User: How does a minibinder grip a surface where greasy side chains lie among charged ones, across both helix and strand? The target is an RNA-binding protein, or possibly one domain of it, from unclassified Candidatus Omnitrophota.

Target sequence: MDDIRTILPKVIKGFEDPEKQKRSRLIDSWASIAGEKLTKQTRPKLSSKGILYVYVSDSVLAFEISQRYRQSLLKRAQAALGEETIKEVRVLVGK

Starting binder: MSEEDKENWENDKEQAEIYKEMFKKAGLEKEFEEFKKLVDDPEEFAKKSKDFLSEEALKKLREAN

In silico complex, binder last:
Amino acid sequence: MDDIRTILPKVIKGFEDPEKQKRSRLIDSWASIAGEKLTKQTRPKLSSKGILYVYVSDSVLAFEISQRYRQSLLKRAQAALGEETIKEVRVLVGK
Amino acid sequence: MSEEDKENWENDKEQAEIYKEMFKKAGLEKEFEEFKKLVDDPEEFAKKSKDFLSEEALKKLREAN
């Protein structure tokens, strides 16, 4: 028994999540944002609040990236994805 | 306090402990205390970061960790 009340949820499922689109664009752009060397050693994650988390498994590298590269990463991420999307970069030690 | 704020606060504590241990292993505990003060102040950090980011200090950190 299919009526309009059972069909509507199925139509909504086909609509793509805008936040997923932002995350996909970040992943696709990460190499150009971080550069070839850092891309292999980092993992980006974007929060709904516009915070770009950069996870680094090596603590010394995380410290170096945070102190030397955080502002350039912010500028490059904003250029690639927009200032309304990326407001802040935080570098974290973690997998 | 929201659940997201509480989780961020607990993550910040974990990060501080990771960095504390990293500096402690390298014999740089005094430098860790300076690092803690600077994390919240980017302008003051730019001024003092040379002492933390010297090649000698980074080499000590890498060798110990």

Expert: It has to cover the nonpolar patches while leaving polar groups with partners or water. The structures and binding effects here are plausible, but all are computed, not measured. Each variant is compared with the template, the best design so far.

User: What does M22W with F52W do?

Expert: The pair underperforms badly in silico. Binder Met22 lies against target Ser59, Val60 and Phe63, and the loop's Phe52 also meets Phe63. With both tryptophans, no reliable pose emerges. Crowding is plausible, but neither edit can be singled out.

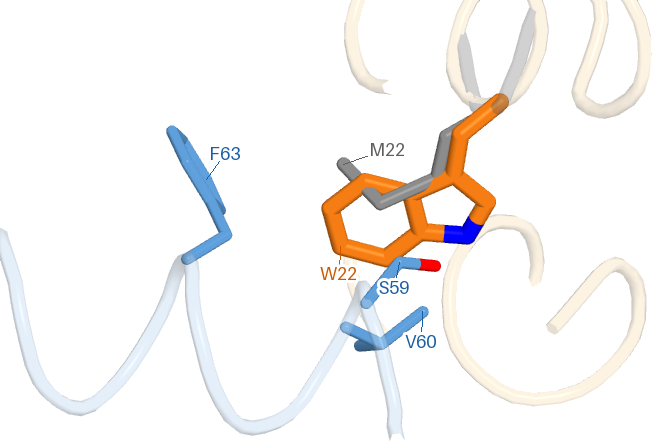
M22W overlaid on the earlier pose near Ser59, Val60 and Phe63, with the old side chain gray, the new orange and target residues blue. Throughout, dashed lines are the polar contacts of just the one model drawn; only those that persist from model to model count as bonds in the text.

User: And E4M, early in the first helix?

Expert: The prediction is about level. Glu4's salt bridge to target Lys49 gives way to a glancing methionine contact, while binder Leu58 picks up target Glu64. That bridge seems dispensable.

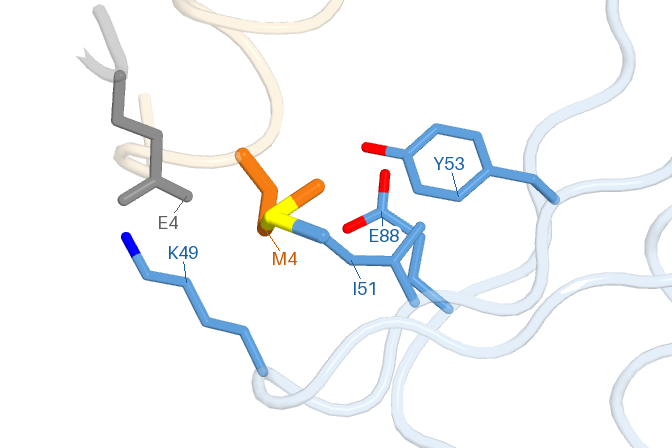
E4M with target Lys49, Ile51, Tyr53 and Glu88.

User: What about I18F?

Expert: It is predicted to bind worse. Ile18, on the first helix, rests on target Val93, whereas phenylalanine leaves the pose uncertain. Its ring may be too bulky or greasy there.

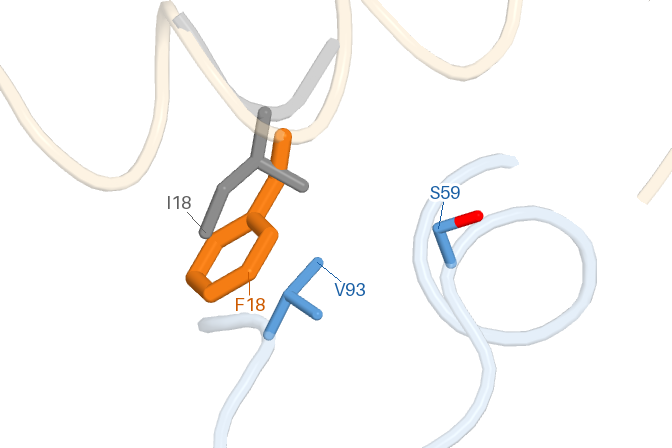
I18F beside target Ser59 and Val93.

User: E4N together with Q15K?

Expert: This variant comes out far behind in the prediction. The template's Glu4 pairs with target Lys49, and its Gln15 touches Leu92 and Val93, hydrogen-bonding to the latter's backbone. The variant has no dependable pose. Lysine may suit that strand poorly, though the edits aren't separated.

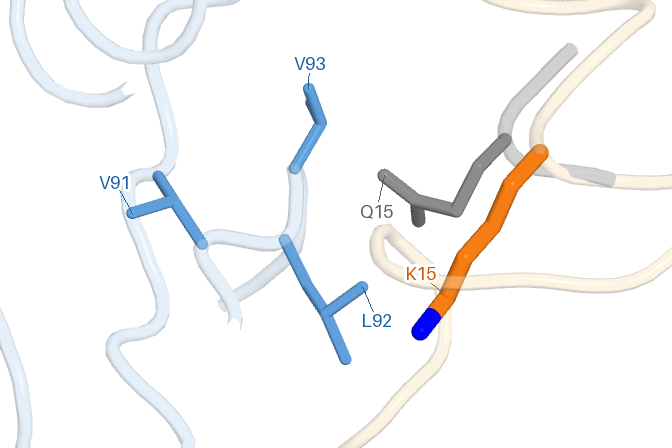
Q15K overlaid on the earlier pose at target Val91, Leu92 and Val93.

User: How does M22G fare?

Expert: The modelled interaction gets much weaker, with no convincing pose. Glycine removes the side chain covering target Ser59, Val60 and Phe63, and its flexibility may also loosen the first helix.

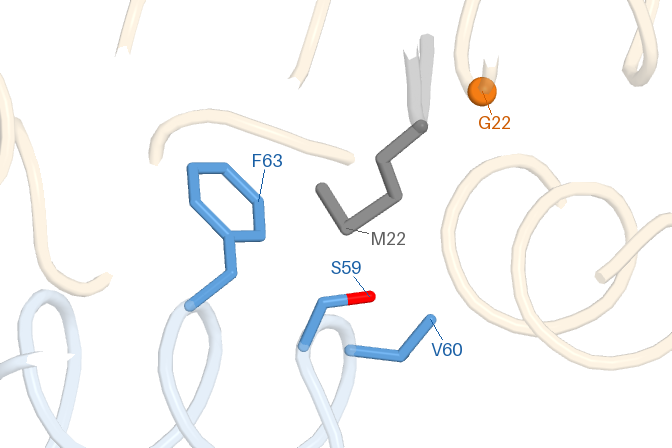
M22G overlaid on the earlier pose near target Ser59, Val60 and Phe63.

User: And Q15N?

Expert: Predicted binding is essentially unchanged. The shorter amide bonds to the target backbone at Val91 instead of Val93. Binder Asn11 also gains Val91's backbone, while Asp12 loses its salt bridge to target Arg90. Either amide apparently satisfies this strand.

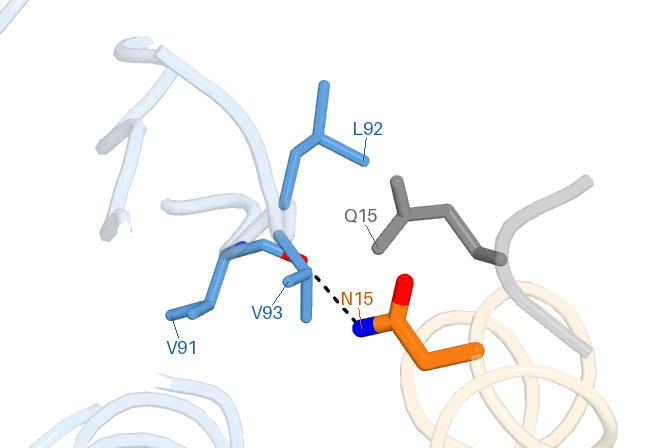
Q15N alongside target Val91, Leu92 and Val93.

User: What happens with F45Y and L53P?

Expert: Together they outperform the template by a wide margin in silico, and both carry forward. On the third helix, Phe45's packing against target Gln67 becomes a hydrogen bond from tyrosine. In the loop, Pro53 stops packing against Arg68 but keeps Leu53's backbone bond to it and its contacts with Phe63 and Gln67. Binder Ser2 and Glu4 also gain hydrogen bonds. Proline may stiffen the loop, but the credit can't be divided.

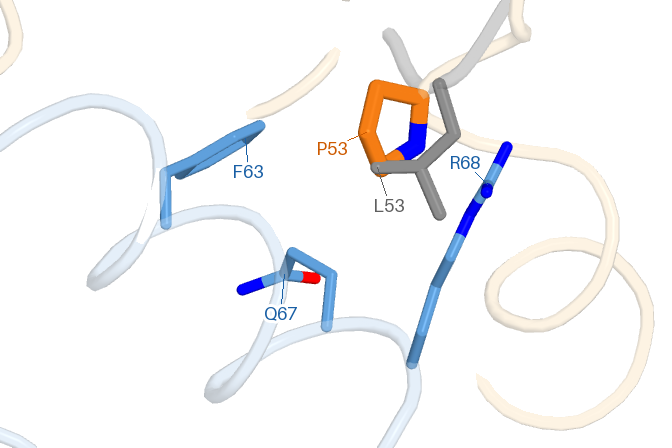
L53P with target Phe63, Gln67 and Arg68.

User: F23W with L58Q?

Expert: They are predicted to bind far worse. Phe23, on the first helix, contacts target Phe63, and Leu58, on the fourth, leans on Glu64. No trustworthy pose remains, which could reflect extra bulk, lost nonpolar packing or both.

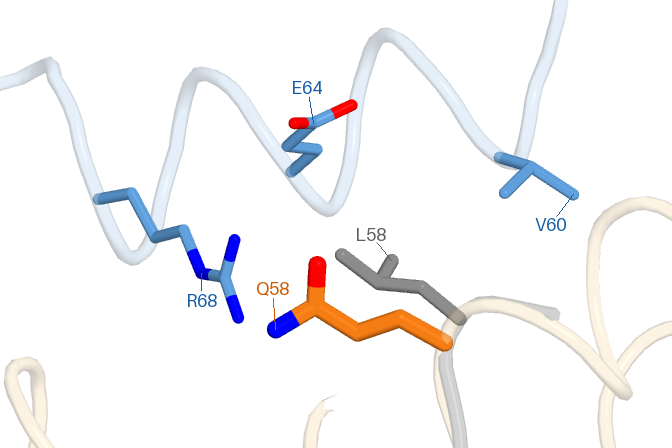
L58Q overlaid on the earlier pose near target Val60, Glu64 and Arg68.

User: What does N8W do?

Expert: It underperforms in silico. Asn8, on the first helix, hydrogen-bonds to target Tyr53 and touches Arg90. Tryptophan finds no lasting partner, and the bonds from binder Ser2 and Glu4 disappear. A small polar group seems better suited.

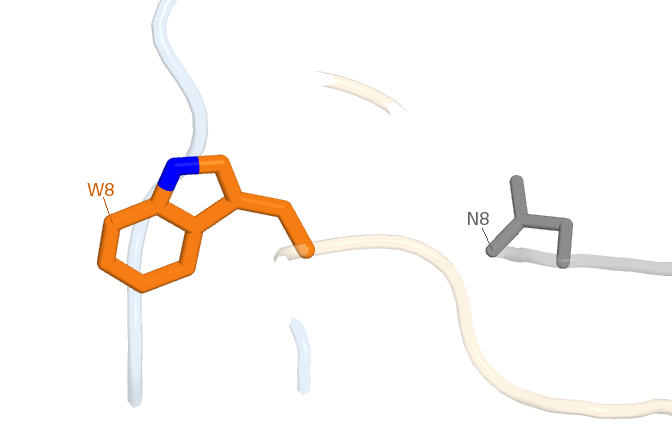
N8W, with no target residue near enough to draw.

User: How about I18H?

Expert: It comes out ahead in the prediction and becomes the template. Histidine rests on target Val93 just as isoleucine does. Binder Asn8 gains a bond to target Arg70, Glu7 approaches Glu88, and the Ser2 and Glu4 bonds go. These contacts don't clearly explain the gain, though a smaller, more polar ring than phenylalanine may suit the spot.

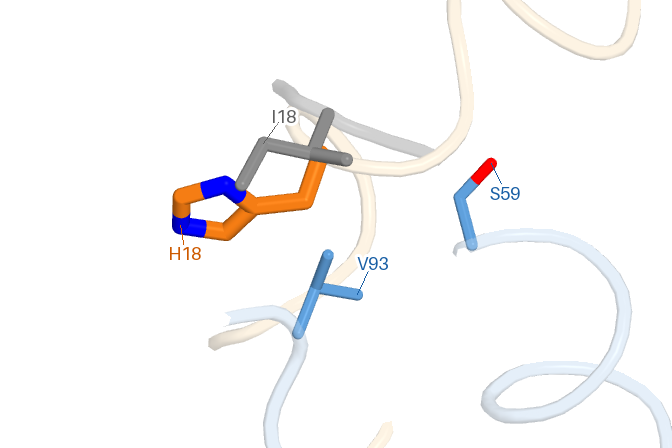
I18H beside target Ser59 and Val93.

User: And E7I, on the same helix?

Expert: The modelled interaction weakens sharply. Glu7 sits against target Glu88, so removing a like charge might seem helpful. Yet the pose shifts, isoleucine only grazes Gln67, and binder Asn11 loses its hold on Arg70, Arg90 and the Val91 backbone. That lost network may outweigh any relief from repulsion.

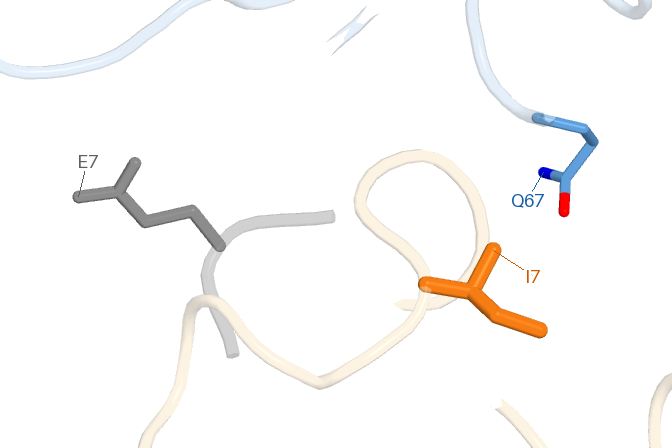
E7I with target Gln67.

User: F35L, in the second helix?

Expert: It falls far behind in the prediction. Phe35 is among the binder's rings around target Phe63, and leucine yields no settled pose. Being nonpolar seems insufficient without the ring's reach or flat face.

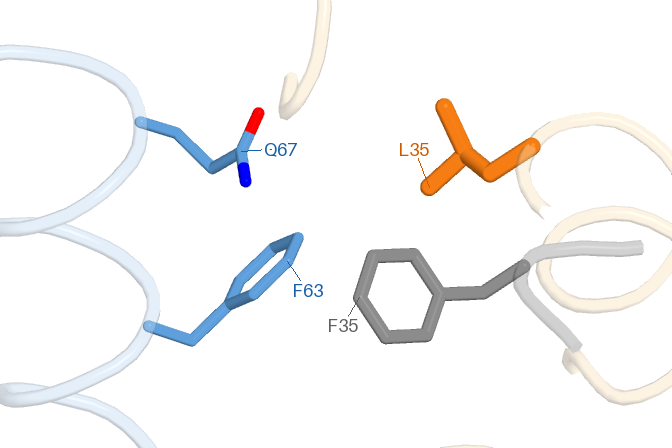
F35L near target Phe63 and Gln67.

User: What about N11D?

Expert: It is predicted to bind much worse. Asn11 hydrogen-bonds to target Arg70 and the Val91 backbone, and touches Arg90. Aspartate holds no stable contact, despite those arginines. Its shape is similar, but it lacks the amide's hydrogen-bond donor, which the backbone may need.

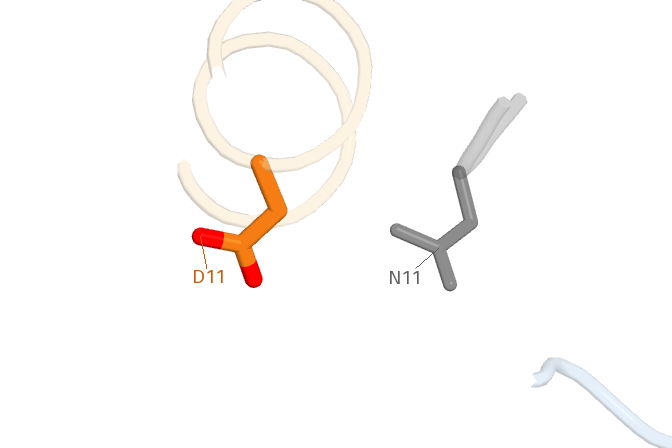
N11D, with no target residue near enough to draw.

User: And M22I?

Expert: The modelled interaction gets stronger, making this the template. Isoleucine keeps methionine's contacts with target Ser59 and Val60 but gives up Phe63, and binder Leu61 leaves Val60. Those losses don't explain the gain. Perhaps a compact, less flexible side chain fits well while still supplying the cover that glycine lacks.

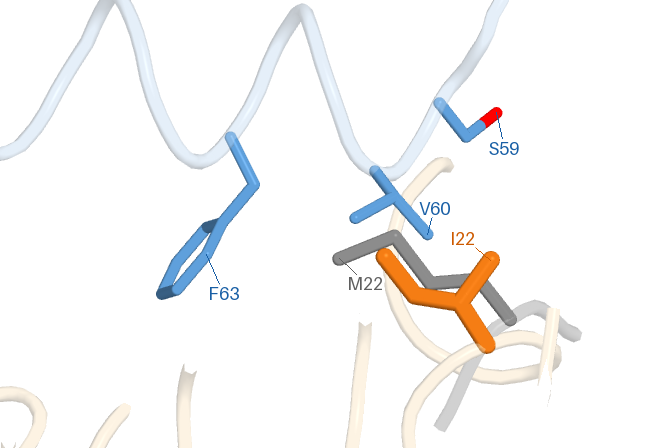
M22I with target Ser59, Val60 and Phe63.

User: How does P53F fare?

Expert: It underperforms heavily in silico. Pro53 nestles against target Phe63 and Gln67, with its backbone bonded to Arg68, whereas phenylalanine gives no credible pose. A ring larger than leucine or proline may crowd the loop.

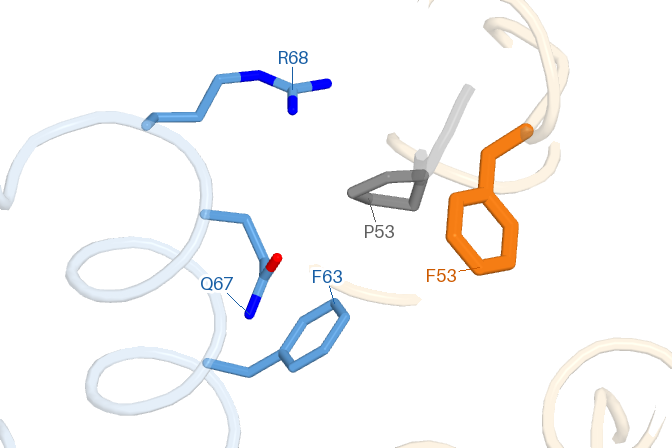
P53F overlaid on the earlier pose at target Phe63, Gln67 and Arg68.

User: What does Y45D do?

Expert: The variant comes out far behind in the prediction. In this template Tyr45 only brushes target Arg70, and aspartate makes no persistent contact. Binder Glu10 loses its salt bridge to Arg90, and Asn11 its bond to Arg70. The ring may matter indirectly, by supporting the binder's fold.

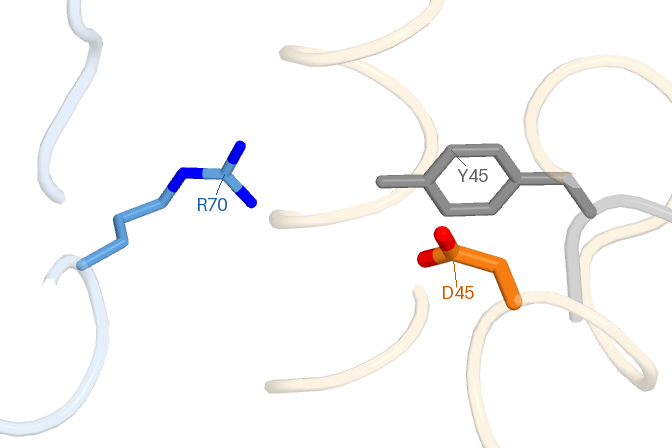
Y45D near target Arg70.

User: And Y19W?

Expert: Predicted binding is far worse. Tyr19, on the first helix, spans target Ala62, Phe63 and Val93. Tryptophan trades Val93 for Ser66, and binder Glu4, Glu7 and Asn8 change or lose partners. The larger ring may disturb how the helix lies along the strand.

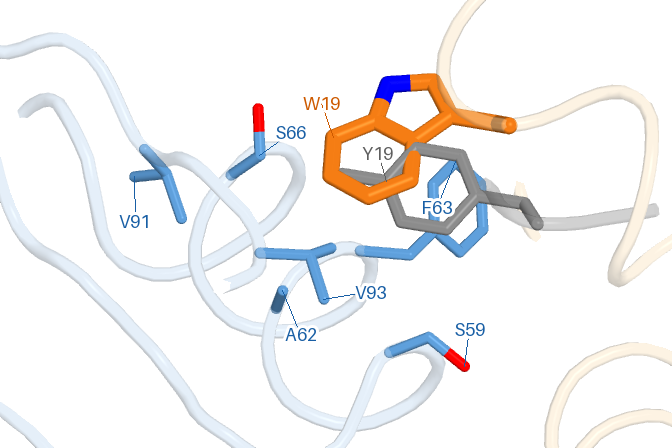
Y19W among target Ala62, Phe63, Ser66 and Val93.

User: Which design is best overall?

Expert: The one carrying I18H, M22I, F45Y and L53P. It is predicted to bind far better than the start, with a confidently modelled interface.

Final binder: MSEEDKENWENDKEQAEHYKEIFKKAGLEKEFEEFKKLVDDPEEYAKKSKDFPSEEALKKLREAN

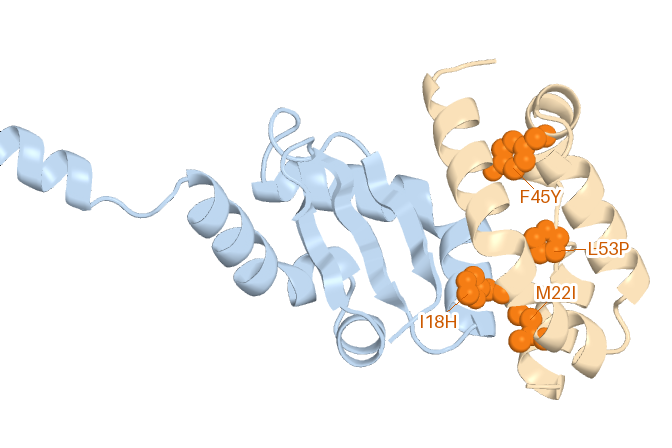
The final complex, with the target pale blue, the binder pale orange and the changed side chains as orange spheres.

User: So what does this target want from a binder?

Expert: The predictions favor surrounding target Phe63 with the binder's Tyr19, Phe23, Phe35, Phe52, Pro53 and Leu61. Beside that cluster, they favor compact Ile22 over target Ser59 and Val60, and His18 on Val93. Along the target strand, they favor neutral amides that bond to its backbone: asparagine at binder position 11, and glutamine or asparagine at 15. Around the rim, binder Asn8 bonds to Arg70, while Glu10, Asp12, Glu55 and Arg62 pair with target Arg90, Arg70, Arg68 and Glu64, respectively. Tyr45 with Pro53 is favored as a pair.

The models argue against larger rings at binder positions 8 and 19, phenylalanine at 18 or 53, glycine at 22, leucine at 35, isoleucine at 7, and aspartate at 11 or 45. Tryptophan at 22, 23 or 52 is also suspect, though it appears only in paired edits.